Exploring a nanobody's interface with an oxidoreductase dimerisation domain

The starting design is a nanobody that lies across a set of strands and loops on its target, a pyridine nucleotide-disulphide oxidoreductase dimerisation domain-containing protein from Alphaproteobacteria. All structures and outcomes here are computed, with the effect of each edit judged from a predicted interface rather than measured. Residues are numbered sequentially along each chain, not by an antibody scheme.

Target sequence: MRKKKKFNYYNIPTAVFSYPNYAFVGFSEHEAKKKFTQVEVFKSTFTPLKYSMSKIKSKVFIKLIVSGKQQKIRGIHYIGENAAEIIQGFSVAVVNGLTKKQLDRTLGIHPTSAEEIVTLKNKQY

Starting nanobody: EVQLVESGGGVVQPGGSLRLSCVASRIDYDIELMAWYRQTPGNQRDWLATITDDKIEFYADSVKGRFTVSRDNAKNTVYLQMNSLRPEDTALYYCRDEIDSYWGQGTLVTVSS

The two are predicted to dock like this:
């Protein structure tokens, strides 16, 4: 029995327990660009607030992938502490076809690293 | 299917340097999130470094300051520059596509007198 990844579980949240921790749900940027039109990618890199005054230089990287005029969410990728728990929560958005506009109307819990997902404003390549 | 091919391994003296390369076999395959790991006999693979398509770099504490990960997106290639090599760095080095979970076959690095 091969890994579930080859069975095309794009709506299944997945965690890679590496250093740094990584989790995702939905499509990669590469896969989305092959499958959808008008793909847009939003990215953010930051140091969690709880580490901002310390020598610990833990970083978080977030990638949000949307497609079409409605900017339907096609993938969310998170690198950093608690990635699996955060992606588990946000997987509901991907599974239910939420749009970027709907995501952006969600108030973030400050101060958390996860609130960045609902405050992403910068379009990237 | 995509294959990742590591190269650049070899035998080097302590204090020496090596540059490893990892290239994806298909030009139309964009490598997004790439990492380097190493493995010594009888042990699990140890994570060393990760690089995003935006060239954001993450390092294990054990190699920070000595190893540098980089990428050339036009060549679909990721590099690991290893400086100040120690006998403890002797291992089989792998690159990995962290999103699609492809592993390379590995390239051997031996650091000995």
């Amino acid at each position: 029995m091969r890994k579930k990844k080859k069975f095309n579980y794009y709506n299944i949240p997945t965690a890679v327990f590496s250093y740094p921790n990584y989790a995702f749900v939905g499509f990669s940027e590469h896969e989305a660009k092959k499958k959808f039109t008008q793909v847009e990618v939003f990215k953010s890199t930051f140091t969690p607030l709880k580490y901002s005054m310390s020598k610990i230089k833990s970083k978080v990287f977030i990638k949000l992938i949307v497609s079409g005029k409605q900017q339907k969410i096609r993938g969310i990728h998170y690198i950093g502490e608690n990635a699996a728990e955060i992606i588990q929560g946000f997987s509901v958005a991907v599974v239910n076809g939420l749009t970027k506009k709907q995501l952006d109307r969600t108030l973030g819990i400050h101060p958390t690293s996860a609130e960045e997902i609902v405050t992403l404003k910068n379009k990237q390549y | 299917e995509v294959q990742l091919v590591e190269s650049g391994g070899g035998v080097v003296q302590p204090g020496g340097s090596l540059r490893l390369s990892c290239v994806a076999s298909r030009i139309d395959y964009d490598i997004e999130l790439m990492a380097w790991y190493r493995q010594t006999p009888g042990n699990q693979r140890d994570w060393l470094a990760t690089i995003t398509d935006d060239k954001i770099e993450f390092y294990a504490d054990s190699v920070k300051g000595r190893f540098t990960v980089s990428r050339d997106n036009a060549k679909n290639t990721v590099y690991l520059q290893m400086n100040s090599l120690r006998p403890e760095d002797t291992a089989l080095y792998y690159c990995r596509d962290e999103i699609d979970s492809y592993w390379g076959q590995g390239t051997l690095v031996t650091v000995s007198s």

The binder's Leu33, Trp47, Thr52 and Phe58 rest on a largely hydrophobic surface formed by target Tyr19, Pro20, Tyr22, Phe61 and Ile79. Nearby, binder Glu32, Asp53 and Asp54 form salt bridges with the target's Lys43 or Lys63, while CDR3 approaches target Ser28 and Glu31. This design is the current lead until a mutant improves on it.

What happens when Glu32Asp, Leu33Ser, Phe58Val and Ile99Thr are made together? The result is a large predicted loss. No reliable pose emerges, so there are no new contacts to inspect. All four side chains shrink, plausibly giving up packing on target His30, Tyr22, Pro20 and Ile79, but no single edit can be blamed.

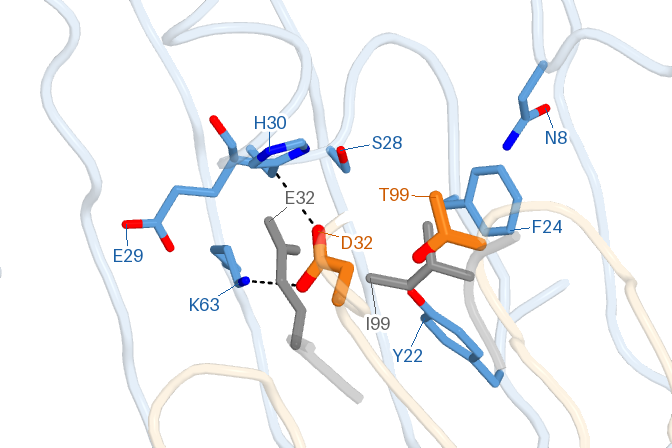
Glu32Asp and Ile99Thr near target Tyr22, Ser28, His30 and Lys63, with old side chains gray, new ones orange and target residues blue. In every panel, a dashed line is a polar contact in that particular model; the description keeps to bonds found in a majority of the models.

How does CDR2 respond to Ile56Pro? With a predicted loss. Isoleucine packs against target Thr45 and Lys59, whereas proline meets target Phe61 in a shifted pose. The ring restricts the backbone and may not cover the same surface.

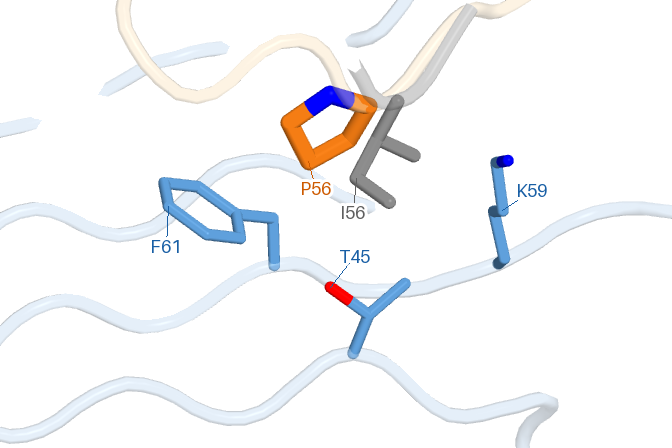
Ile56Pro with target Thr45, Lys59 and Phe61.

Would Ile56Glu suit that spot? It too gives a predicted loss. The pose again shifts toward a contact with target Phe61, and no salt bridge to target Lys59 appears. Since two such different replacements behave alike, isoleucine's branched hydrophobic shape probably matters.

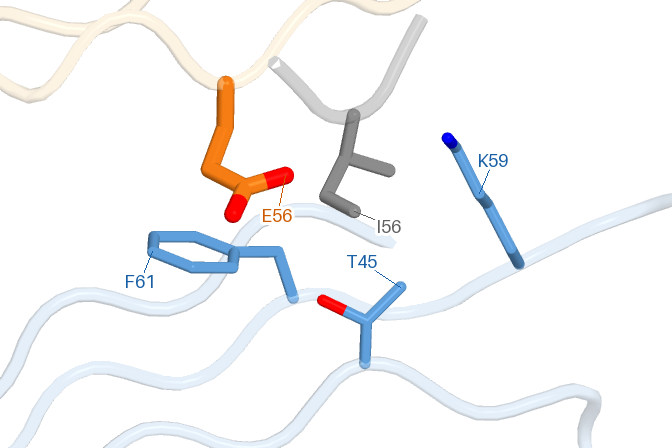
Ile56Glu beside target Thr45, Lys59 and Phe61.

What does Ile99Asn do in CDR3? The prediction is essentially unchanged. Asparagine trades packing on target Tyr22 for a hydrogen bond to it and still touches target Ser28. This position seems to tolerate polarity, but the edit is not kept.

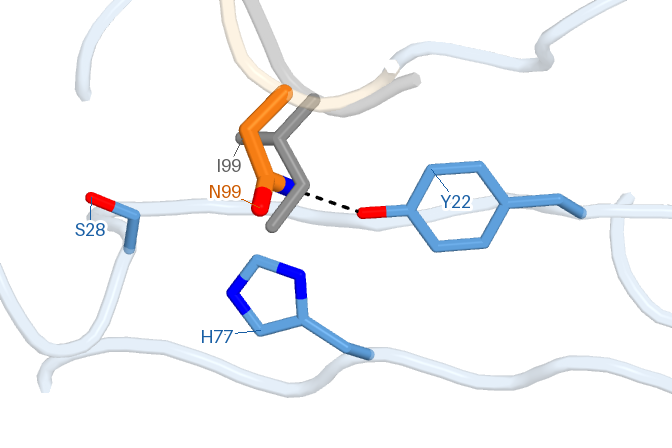
Ile99Asn among target Tyr22, Ser28 and His77.

And Tyr102Arg, further along CDR3? It makes no real predicted difference. Neither side chain holds a steady contact with the target, so the current lead stands.

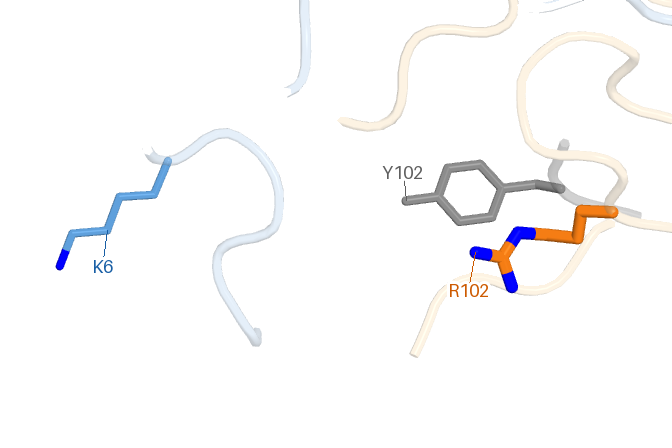
Tyr102Arg and target Lys6.

What comes of reversing a charge with Asp100Arg? A predicted gain, and this mutant becomes the current lead. The aspartate sits close to target Glu31, negative beside negative. Arginine finds no steady partner in this model, so relief of that repulsion is the likeliest explanation.

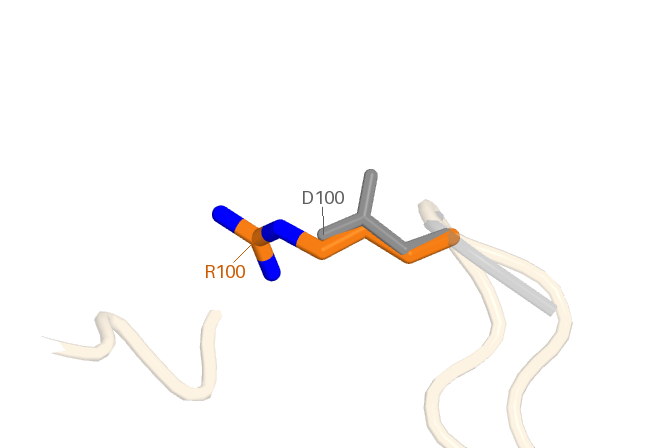
Asp100Arg, with the old binder laid onto the new pose and no target residue close enough to be drawn.

How about neutralising a CDR2 charge with Asp53Asn? The predicted outcome is level, and the edit is left behind. The salt bridge to target Lys63 disappears, while binder Asp30 picks up contacts with target Ser28 and Glu29, which may compensate.

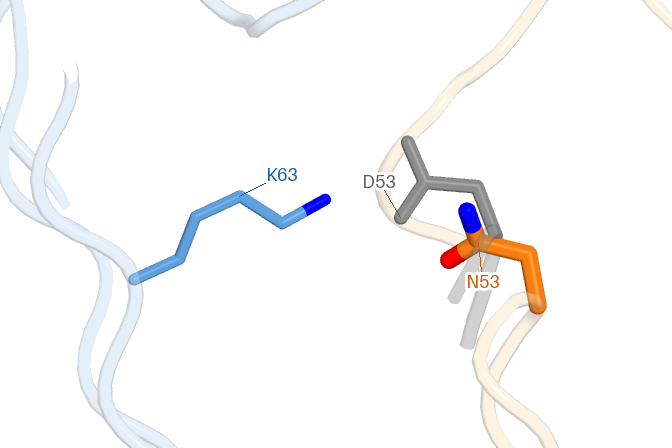
Asp53Asn next to target Lys63.

Can its neighbour take an aromatic ring, as in Asp54Tyr? This brings a predicted loss. Tyrosine packs on target Lys43, Phe61 and Lys63 and hydrogen bonds to target Glu29, but it surrenders the aspartate's salt bridges to both lysines. Here charge pairing appears to be worth more than added surface.

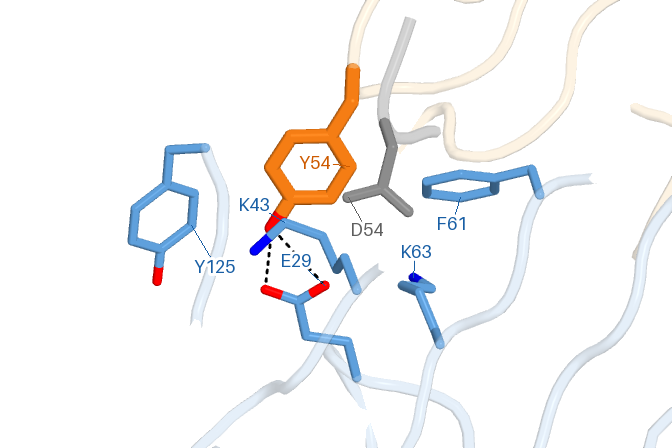
Asp54Tyr with target Glu29, Lys43, Phe61 and Lys63.

What follows from Glu98Leu in CDR3? It yields a predicted gain and is carried forward. Glutamate only packs against target Ser18, while leucine, in a shifted pose, reaches target Pro20 and Tyr22, rings that should suit a nonpolar partner. Binder Leu33 also gains target Ile79, and binder Tyr37 replaces Thr50 in hydrogen bonding to the backbone of target Tyr19.

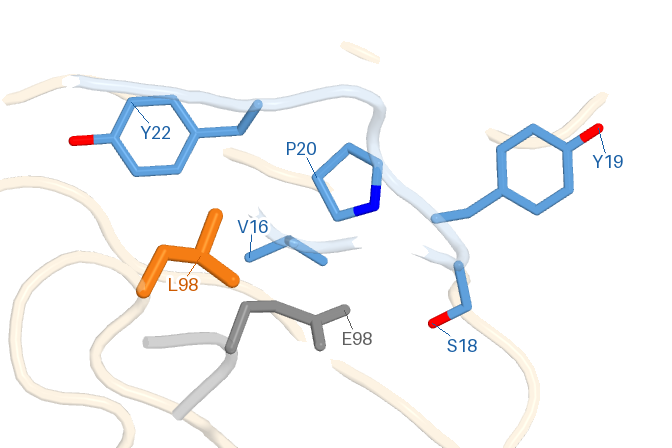
Glu98Leu amid target Ser18, Tyr19, Pro20 and Tyr22.

What does a larger ring do, in Phe58Trp? The prediction holds steady, so the edit is not adopted. Tryptophan retains target Lys59, Phe61 and Ile79 and adds target Pro20, but binder Leu98 loses that same proline. Packing seems to be redistributed more than increased.

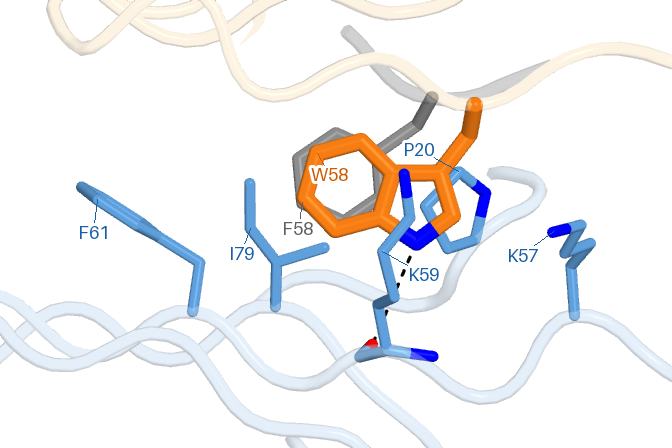
Phe58Trp against target Pro20, Lys59, Phe61 and Ile79.

How does Asp53Leu fare? It comes out as a predicted loss. In the current lead, the aspartate hydrogen bonds to target His30 and pairs with target Lys63. Leucine can do neither and only grazes target Glu29 and Lys63, apparently with too little in return.

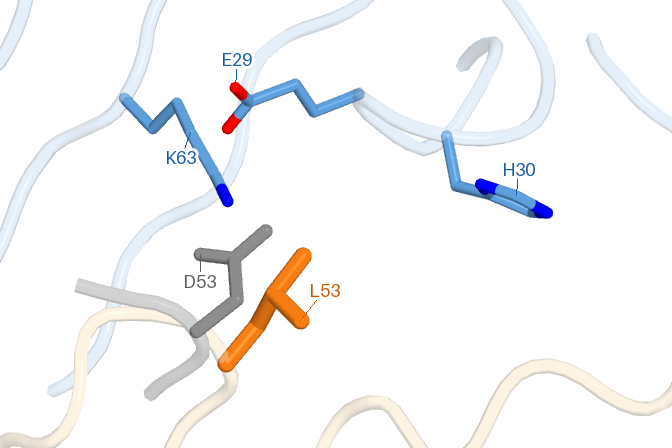
Asp53Leu near target Glu29, His30 and Lys63.

What if a side chain is removed altogether, with Phe58Gly? A large predicted loss follows. The packing on target Lys59, Phe61 and Ile79 vanishes, leaving glycine to brush target Tyr19 and Pro20, and binder Leu33 and Trp47 lose contacts too. With tryptophan tolerated, this suggests that position 58 needs bulk to anchor the interface.

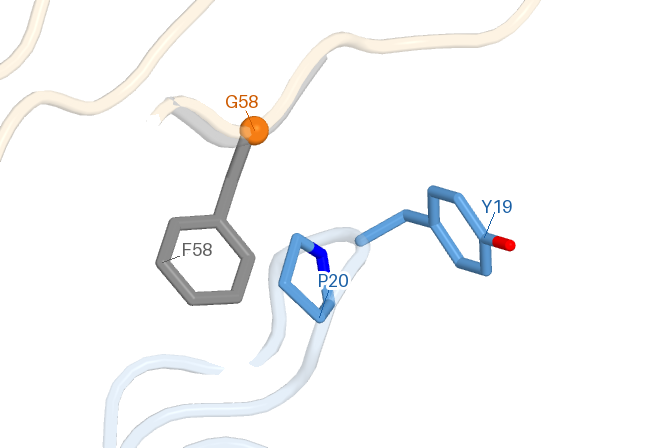
Phe58Gly by target Tyr19 and Pro20, with the old binder laid onto the new pose.

What does Asp53Asn do now that Leu98 is present? This time it is a predicted loss. Asparagine again has no steady contact, but now a hydrogen bond to target His30 goes along with the salt bridge, and the pose shifts. An edit's cost evidently depends on the design around it.

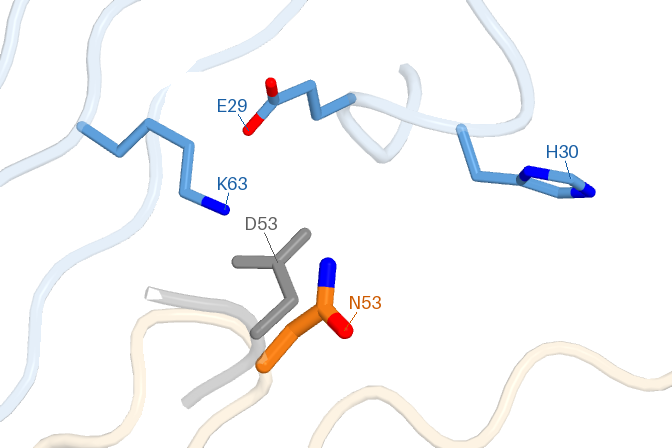
Asp53Asn with target Glu29, His30 and Lys63.

Where do Ile31Arg, Asp54Asn, Phe58Asn and Leu98Ala lead together? To a large predicted loss, with no dependable pose. Binder Ile31 has only a glancing contact to lose, but the other edits remove the charge facing target Lys43, the aromatic anchor and the leucine on target Pro20 and Tyr22. Their individual shares cannot be separated.

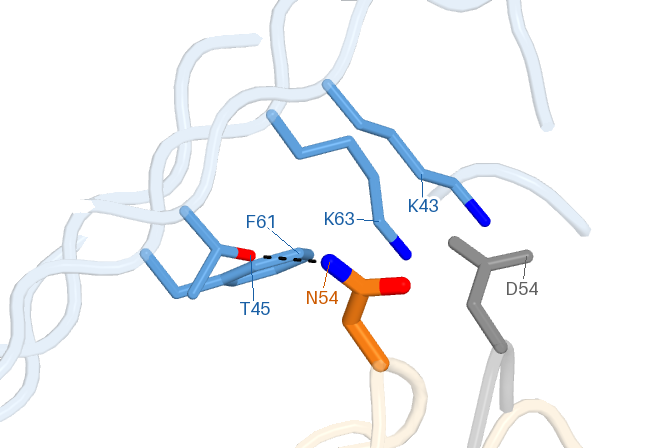
Asp54Asn beside target Lys43, Thr45, Phe61 and Lys63.

What is the effect of Asp30Val in CDR1? A predicted gain makes this mutant the current lead. Both side chains pack on target His30, so the contacts do not explain the difference. Shedding a negative charge near the target's acidic helix might help.

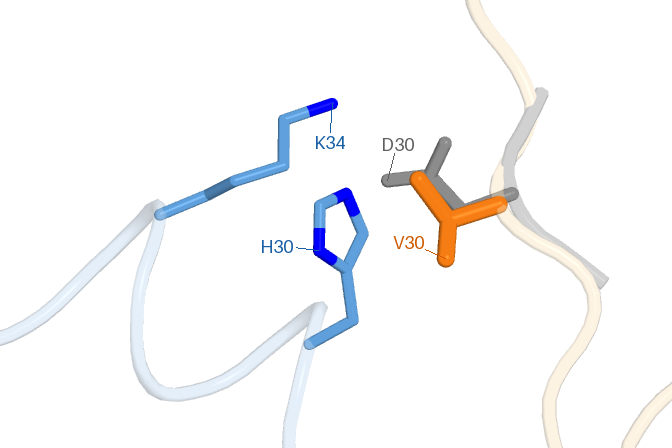
Asp30Val with target His30 and Lys34.

How do Val30Ile, Glu32Asp, Thr52Asn and Asp53Lys work as a set? They add up to a predicted loss. In a shifted pose, binder Asp32 lacks the glutamate's hydrogen bonds to target Ser28 and His30, and Asn52 meets target Ile79 instead of Phe61. Binder Ile30 and Lys53 scarcely reach target His30, and the salt bridge from position 53 is gone. Any of these could contribute.

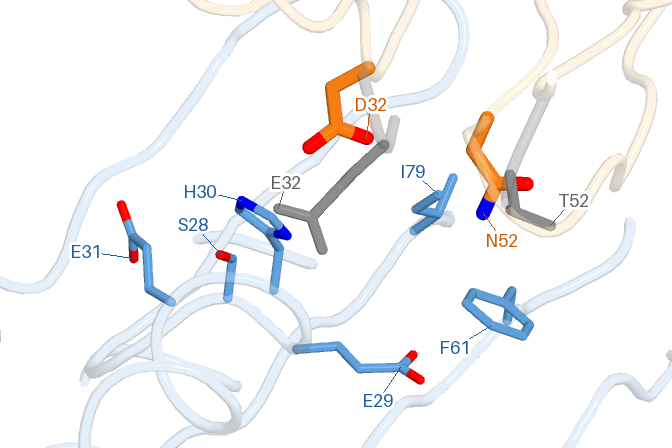
Glu32Asp and Thr52Asn among target Ser28, Glu29, His30, Phe61 and Ile79.

What about combining Asp53Leu, Glu57Thr, Phe58Trp and Ile99Tyr? Together they produce a predicted gain, and all four enter the current lead. Where isoleucine only packed on target Tyr22, Phe24 and Ser28, binder Tyr99 lies against target Phe24, Ser28, Glu31 and His77. It also hydrogen bonds to target Glu31 and the backbone of Gly26 and Ser28. Binder Thr57 keeps its backbone hydrogen bond to target Lys59, Trp58 adds another bond to that lysine's backbone, and Leu53 makes only faint contact. Tyrosine is a tempting explanation, since Asp53Leu alone was a predicted loss and Phe58Trp neutral, but no mutant isolates it.

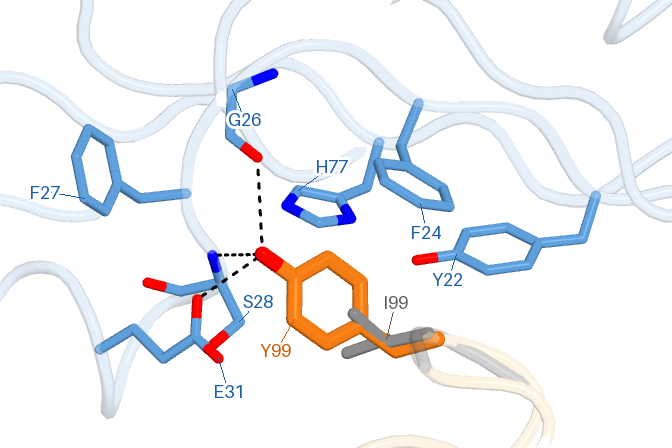
Ile99Tyr with target Phe24, Gly26, Ser28, Glu31 and His77.

What does Glu32Asp do on its own? It leaves the prediction about where it was and is not kept. Glutamate hydrogen bonds to target Ser28 and the backbone of Glu29 and His30, while the shorter aspartate hardly reaches the target. The contacts do not explain why this costs so little.

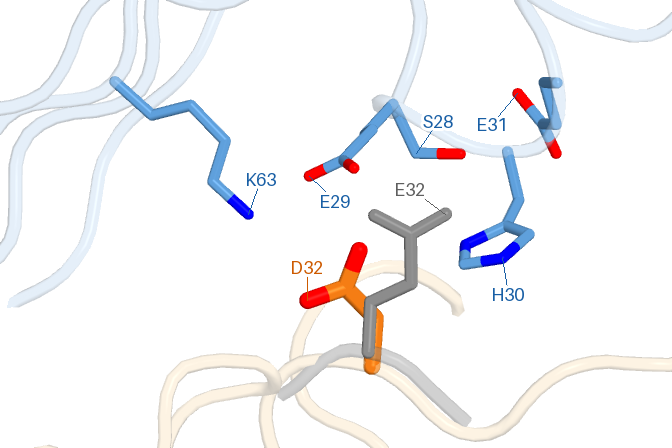
Glu32Asp near target Ser28, Glu29, His30 and Lys63.

The best design overall therefore carries Asp30Val, Asp53Leu, Glu57Thr, Phe58Trp, Glu98Leu, Ile99Tyr and Asp100Arg. It shows a large predicted gain over the start and a confidently modelled interface, in which binder Arg100 now forms a salt bridge with target Glu31.

Its sequence is: EVQLVESGGGVVQPGGSLRLSCVASRIDYVIELMAWYRQTPGNQRDWLATITLDKITWYADSVKGRFTVSRDNAKNTVYLQMNSLRPEDTALYYCRDLYRSYWGQGTLVTVSS

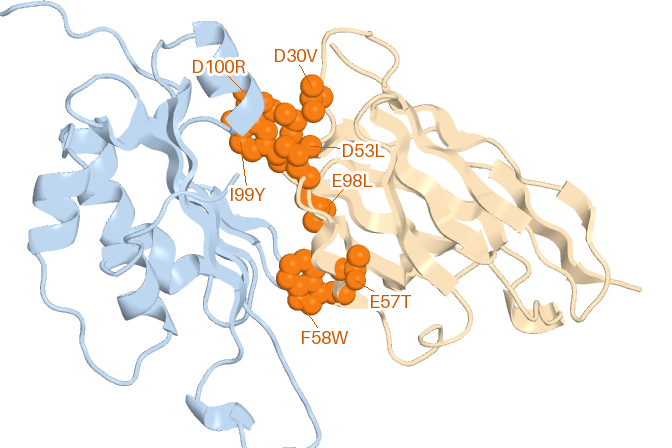
The whole final complex, with the target pale blue, the binder pale orange and side chains that differ from the start as orange spheres.

So what does this target want from a binder? The predictions favor a large aromatic at binder position 58, covering target Pro20, Lys59, Phe61 and Ile79, with isoleucine beside it at 56 and leucine at 98 against target Tyr22. They favor aspartate at 54 for target Lys43 and Lys63, arginine at 100 near target Glu31, and valine at 30 against target His30. Tyrosine at 99 offers both packing and hydrogen bonds around target Ser28, though its benefit is seen only alongside other edits. Binder positions 32 and 102 allow some latitude, and the value of aspartate at 53 depends on its surroundings. The predictions argue against stripping the ring from 58, putting proline or glutamate at 56, trading the charge at 54 for bulk, and leaving acidic side chains at 30, 98 or 100.